# Substitutions in a nanobody against a Bacillus group-specific protein

The target was a group-specific protein from Bacillus: MRLEYRLNDETKGYPALWNYANISNSEIIARMTCEYFIKEKNTYVVTATSVDPDGTAVIYIQKEVFANDPSDPTYSYIGFEIRELSETSSNIVDSQDVWNYEEILPSLHSDIIYIQRDGMSMEFSLDSREIDEDRKCYIYYGNFTGESR

The starting nanobody, numbered sequentially along its chain, was: QVQLQESGGGLVQPGGSLRLSCAASGRTSRAGAMGWFRQAPGKGREFVASITFHRGIRDYTDSVKGRFTISRDNAKNTMYLQMNNLKPEDTATYYCARAELYPEELIEENFDHWGQGTQVTVSS

Modelled complex:
Amino acid sequence: MRLEYRLNDETKGYPALWNYANISNSEIIARMTCEYFIKEKNTYVVTATSVDPDGTAVIYIQKEVFANDPSDPTYSYIGFEIRELSETSSNIVDSQDVWNYEEILPSLHSDIIYIQRDGMSMEFSLDSREIDEDRKCYIYYGNFTGESR
Amino acid sequence: QVQLQESGGGLVQPGGSLRLSCAASGRTSRAGAMGWFRQAPGKGREFVASITFHRGIRDYTDSVKGRFTISRDNAKNTMYLQMNNLKPEDTATYYCARAELYPEELIEENFDHWGQGTQVTVSS
């Protein structure tokens, strides 16, 4: 399947900035859950998504002026980072490097996930999702709810 | 079209607390920032607090640091301002606002959408 990232700029005819031929459907689905996209040290916000008549997946983006950030881990396969948001920072509270998208797709599509700590499952609620191409990972931003199992 | 509706204003004694809410409706996106401004009679609108959509980065004007806390609930498309230890000089009409681009300066001119305002009065 084909994926395009297009600039959300009608005056320029929504130009394709990046084109991914032969990308798996699972990767397209994972990318389409994300509100933010990082590539080449730039952050983009997703403004819309579509599947065009020829079957091409399209993600429309707008560049954020916000400066990109410090050294974070890079993953070998498919990284999945869970980050707790605070007033001025985001901290990794769990991470994994998985072999295939099926291991993370349910979590990426969930409003609530559970993080294992000290023999308990701690409830963590979604704020937003991001793909960081520079680090080869997906980031699930959120906060602990205070509930556990 | 984004529509913003404030609530939670009122009359409170000095040292008291209020929690303002801003509900966003209509076409919404996760670009830019939300913020609170206030306007006392005879003065311009001044910045109070902001929170970005990406990573929830918060900023405050100096006179409210440590007393006011901005937060949001993305599931409800609602932003909050918790105001503690209120002082008479906090008396103003409070407006929620939306910037569709990340604003390099936190000034009125860089916010694109505004609510109608809610009154906060701090007096004995």

Every structure and outcome here reflects a computed view of the interface, not a laboratory measurement.

## The CDR2 and CDR3 loops

The first step combined H54Y and R55G in the binder's CDR2 with P103R in CDR3. H54 had rested against target Y36 and T43 and hydrogen-bonded to Y36 and E130. R55 had formed a salt bridge with target E130 and both packed against and hydrogen-bonded to Y141, while P103 had no regular partner. Binding was predicted to be greatly weakened relative to the running best, here the starting design. The variant could not be placed reliably on the target. Losing the arginine was a plausible cause, although the step did not isolate it.

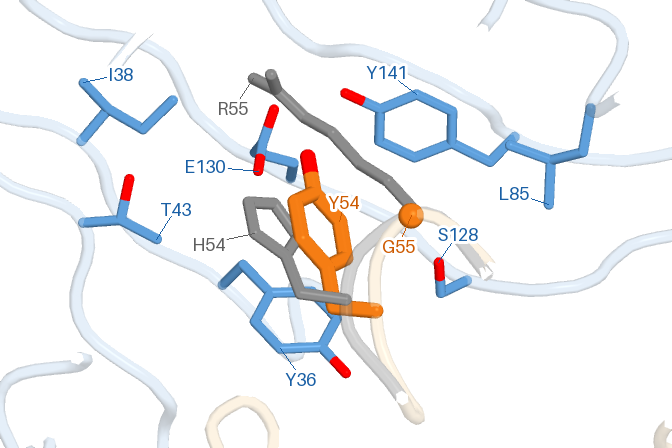
H54Y and R55G are laid onto the earlier pose near target Y36, E130 and Y141, with old side chains gray, new ones orange and target residues blue. Throughout, dashed lines are the polar contacts of just the one model drawn; only those that persist from model to model count as bonds in the text.

The second step introduced G56L, R58Y and Y102W. In CDR2, G56 had grazed target S86 and E87, and R58 had lain against E87, their backbones hydrogen-bonded. In CDR3, Y102 had leaned on target F66. The prediction was a far worse binder. No dependable complex emerged, and the responsible substitution could not be identified.

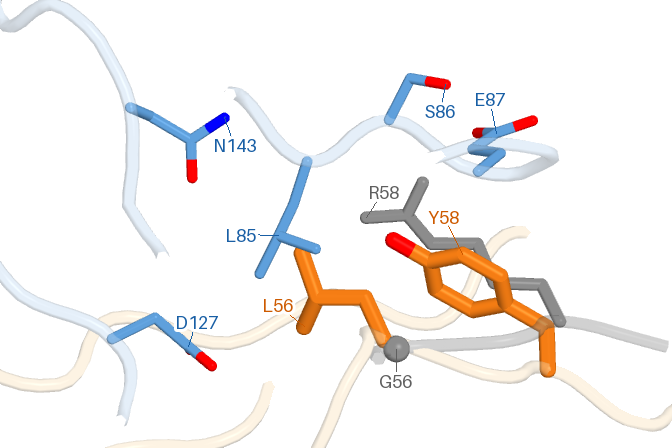
R58Y and G56L are shown beside target L85, S86 and E87.

The same positions, facing target S86, E87 and F66, next received G56P, R58K and Y102Q. In sum, this was a large predicted setback. The binding mode was again uncertain. Keeping a positive charge at position 58 was not enough in this combination, perhaps because proline restricted the loop or glutamine could not replace an aromatic ring.

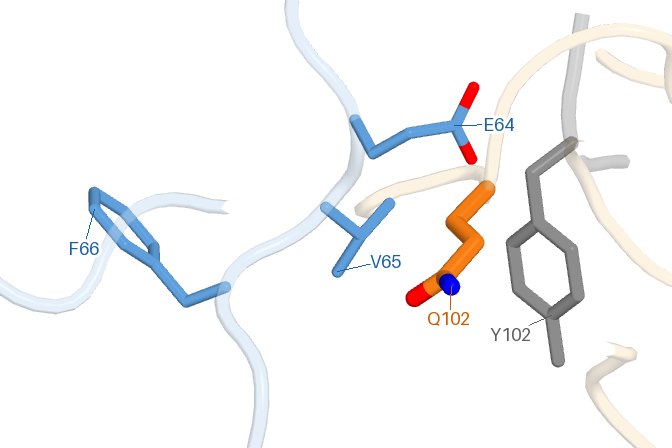
Y102Q is shown with target E64, V65 and F66.

## CDR1 and the target strands at Y36 and V45

A31E replaced a CDR1 alanine that had nestled against target V45. It was judged likely to be highly detrimental to binding relative to the running best. No new contacts could be assigned, but a charged carboxylate would presumably be costly beside a hydrophobic valine.

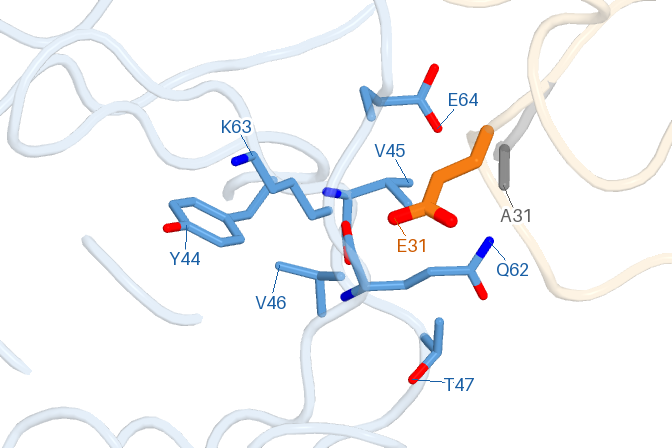
A31E is laid onto the earlier pose near target V45, Q62 and E64.

The fifth step joined R30L and A31S with R55Y. Binder R30 had touched target E35 and hydrogen-bonded to Y36 and the backbone of D127, while A31 had met target V45 and R55 had engaged target E130 and Y141. Together the substitutions sharply weakened modelled binding. The complex was poorly defined, and any of these altered contact residues could have been responsible.

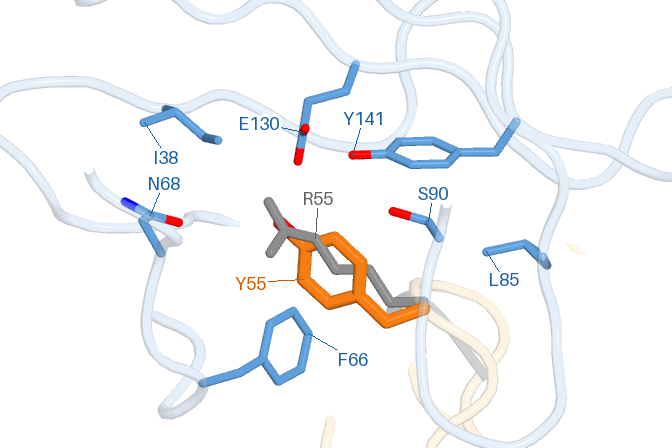
R55Y is shown among target F66, E130 and Y141.

A31F alone exchanged the methyl group facing target V45 for an aromatic side chain. The computed call was much weaker binding than the running best. No convincing arrangement was found. Since both glutamate and phenylalanine fared badly, limited space seemed a better explanation than charge alone.

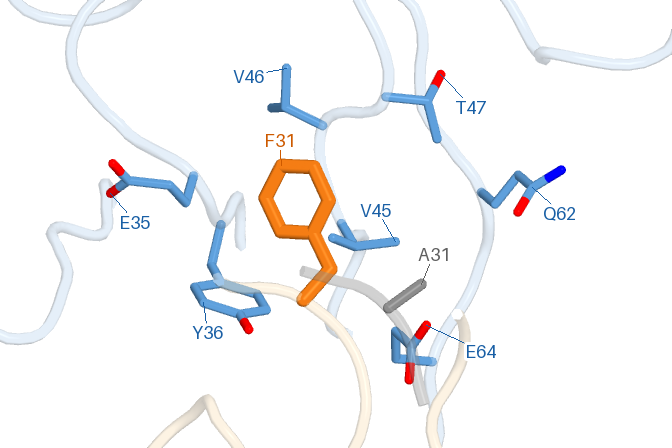
A31F is shown near target Y36, V45 and T47.

R30S shortened the side chain that had reached between target E35, Y36 and D127. This gave a worse predicted binder, and the starting design remained the running best. The variant's placement was unresolved; serine was probably too short to span these residues.

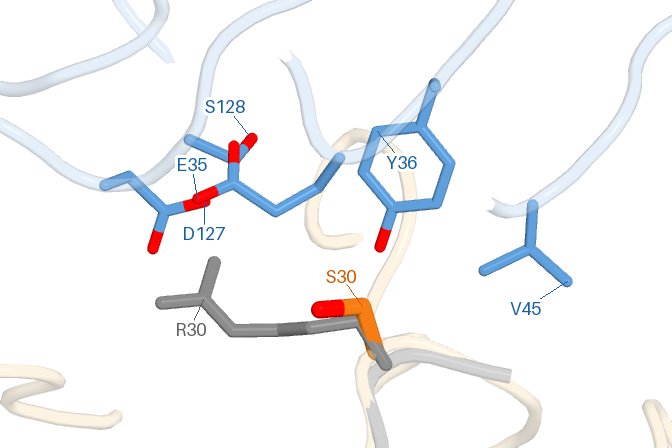
R30S is shown with target E35, Y36 and D127.

## The target loops at E64 and E87

T52R changed a CDR2 threonine that had made no consistent contact with the target. The overall prediction was an improvement, and the variant became the running best. R52 formed a salt bridge with target E64 and a hydrogen bond to the backbone of V65, suggesting that its length and charge reached an acidic loop that threonine could not.

Elsewhere, binder R30 gained packing against target D127, binder L101 met target E64, and binder R55 paired with target D72. Hydrogen bonds involving backbone atoms were lost between binder F53, R58 and N74 and target Y36, E87 and D127, respectively.

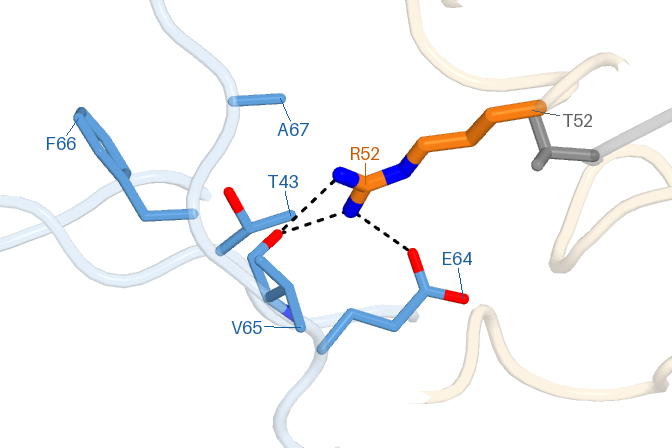
T52R is shown beside target E64, V65 and F66.

With R52 carried forward, the ninth step added G32S, G56S and R58H. The backbone of CDR1 residue G32 had hydrogen-bonded to target E64, G56 had brushed target L85, and R58 had rested on target E87. The set was predicted to be detrimental to binding relative to the running best. No reliable geometry resulted. Either glycine may have supplied needed room or flexibility, but their effects could not be separated from that of R58H.

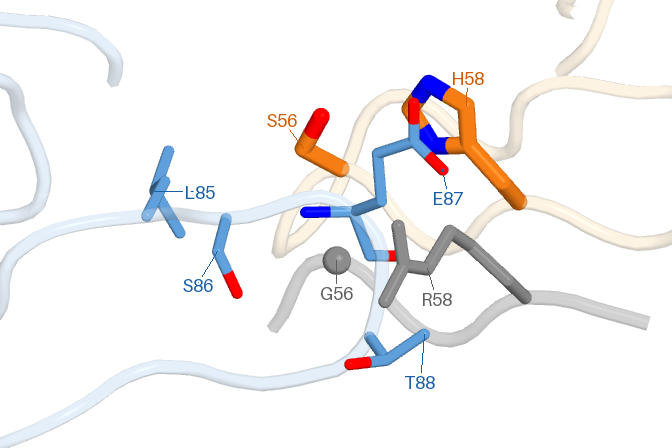
R58H and G56S are shown near target L85, S86 and E87.

## The surfaces around target Y141 and E64

R55Y was then made alone. In the running best, R55 had bridged to target D72 and lain against Y141 with a hydrogen bond, close to the positively charged target R83 and R135. The substitution greatly weakened predicted binding. Its contacts could not be established, but relief from nearby like charges apparently did not repay the loss of arginine's interactions.

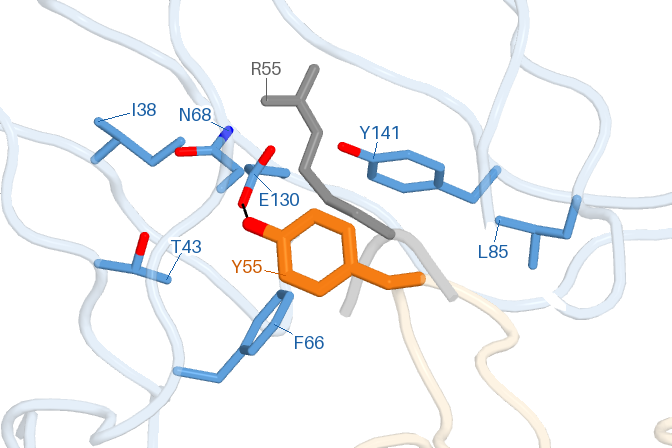
R55Y is shown with target F66, L85, E130 and Y141.

G32R put a long, charged side chain on the CDR1 residue whose backbone had bonded to target E64. Binding was computed to be far weaker than in the running best. The nanobody found no well-defined position. Despite the nearby acid, the site probably required glycine's small size or backbone freedom, a reading also compatible with the step containing G32S.

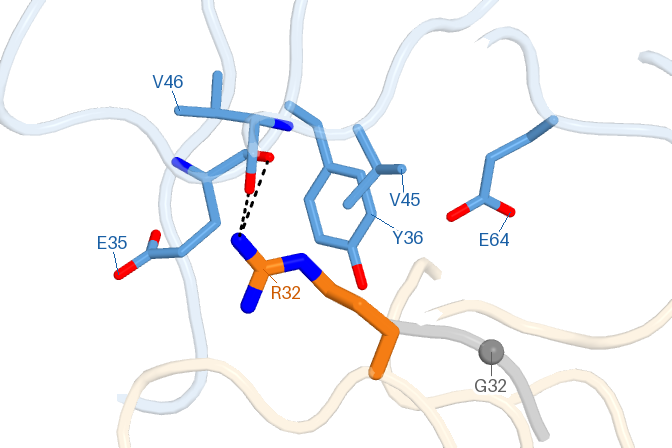
G32R is shown near target E35, V45 and E64.

R55K kept the positive charge at the position facing target D72 and Y141. The result was a worse predicted binder. Lysine still lay against Y141 but made neither the hydrogen bond nor the salt bridge. Binder H54 gained packing against target T43, while binder L101 left target E64. Charge and length seemed to preserve the binding mode without replacing arginine's flat, hydrogen-bonding guanidinium group.

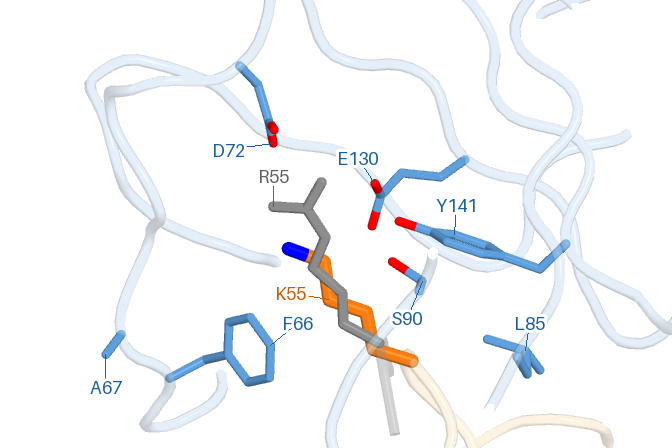
R55K is shown among target D72, E130 and Y141.

R55P replaced the same partner of target D72 and Y141 with a rigid ring. This amounted to a major computed setback. No trustworthy complex was obtained. Proline may have distorted CDR2, but the simplest inference was that, like glycine, tyrosine and lysine, it lacked the guanidinium group.

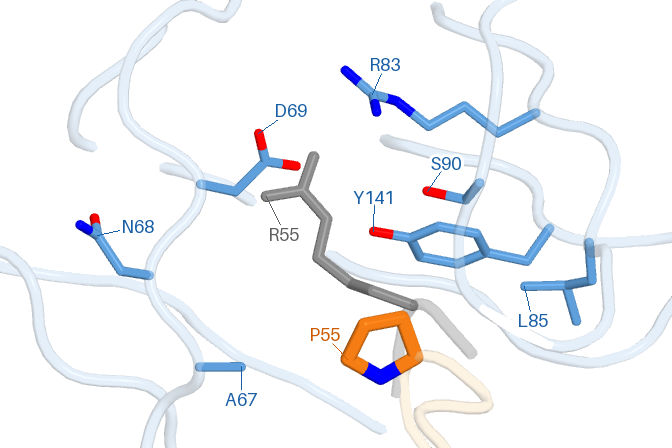
R55P is shown near target N68, R83 and Y141.

## The periphery and the CDR2 contacts with target F66

P103R, now made alone, altered a CDR3 proline that had only skimmed target V65. It was judged likely to benefit binding, and it joined T52R in the running best. R103 itself had no persistent target partner. Binder R30 shifted its packing from target D127 to L126, approaching the like-charged R129, and binder A31 met target Y36. Binder G32 lost its bond to target E64, and binder H54 its packing against target E130. These contacts did not clearly explain the gain.

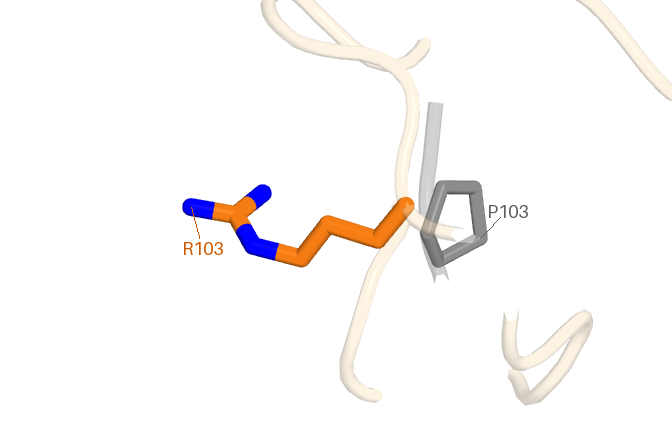
P103R is shown with no target residue close enough to be drawn.

The next step combined A33Q in CDR1, H54Y in CDR2 and E105D in CDR3. Neither A33 nor E105 had engaged the target consistently, whereas H54 had touched target Y36, T43 and Y141 and hydrogen-bonded to Y36 and E130. The combination improved predicted binding, and all three substitutions were carried forward.

Y54 kept those hydrogen bonds and packed against target Y36, T43, E64, F66 and E130, while Q33 and D105 found no stable partners. Binder R30 and F53 gained contacts with target Y36, and binder R55 with target F66. Binder R30 also withdrew from target L126 and R129, and binder A31 from target Y36. The larger ring may have filled the surface better, although its contribution was not isolated. With both H54Y and P103R now accommodated, R55G became the likeliest cause of the first step's result, albeit in a different background.

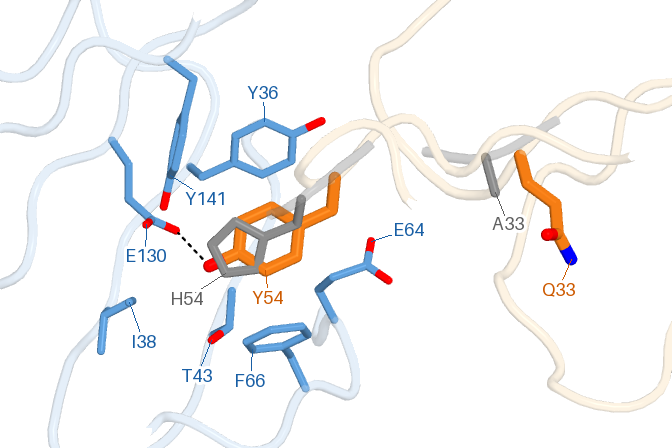
H54Y and A33Q are shown with target Y36, T43, E64, F66 and E130.

I57M changed a CDR2 isoleucine that had sat against target F66. The modelled verdict was weaker binding than the running best, which was retained. Methionine still touched F66, while binder R30 lost its packing against target Y36. The branched, less flexible isoleucine may have steadied the loop, though the local contacts did not account for the difference.

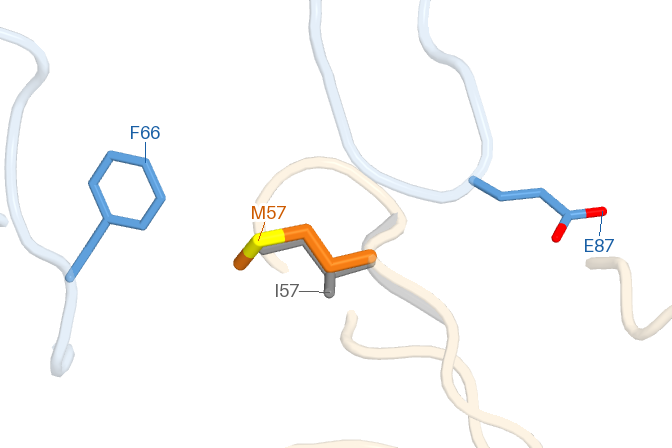
I57M is shown beside target F66 and E87.

## The interface as a whole

The best design overall carried A33Q, T52R, H54Y, P103R and E105D. It was predicted to bind far better than the starting nanobody, with a confidently modelled interface.

Its sequence was: QVQLQESGGGLVQPGGSLRLSCAASGRTSRAGQMGWFRQAPGKGREFVASIRFYRGIRDYTDSVKGRFTISRDNAKNTMYLQMNNLKPEDTATYYCARAELYREDLIEENFDHWGQGTQVTVSS

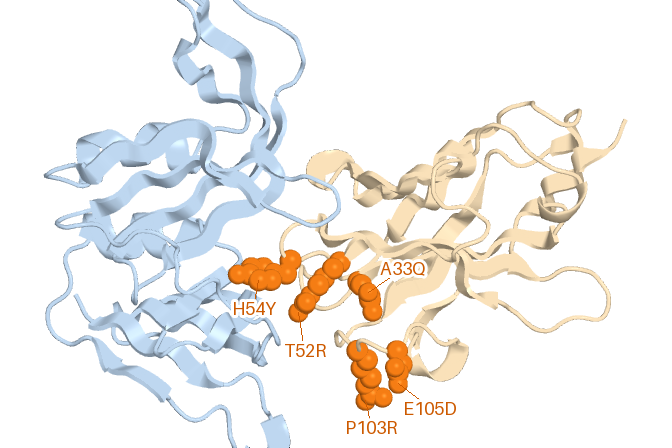
The whole final complex is shown with the target pale blue, the binder pale orange and the side chains that differ from the start as orange spheres.

The predictions favored a binder that met the target's acidic residues with arginines and its aromatic residues with close packing, chiefly through CDR2. Binder R52 paired with target E64, and binder R55, in the final complex, bridged to target E130, hydrogen-bonded to S90 and Y141, and packed against F66 and Y141. Isoleucine was preferred to methionine at binder position 57, and tyrosine suited position 54, at least alongside Q33 and D105. Arginine at 103 was favored for reasons that remained unclear.

In CDR1, the predictions favored a long arginine at position 30, followed by a small alanine and a glycine. Binder R58 and framework Y60 held target E87, and framework R72 and N74 held target D127, although none of these was varied alone. The changes to avoid were replacing R55, even with lysine, shortening R30, and adding bulk at positions 31 or 32.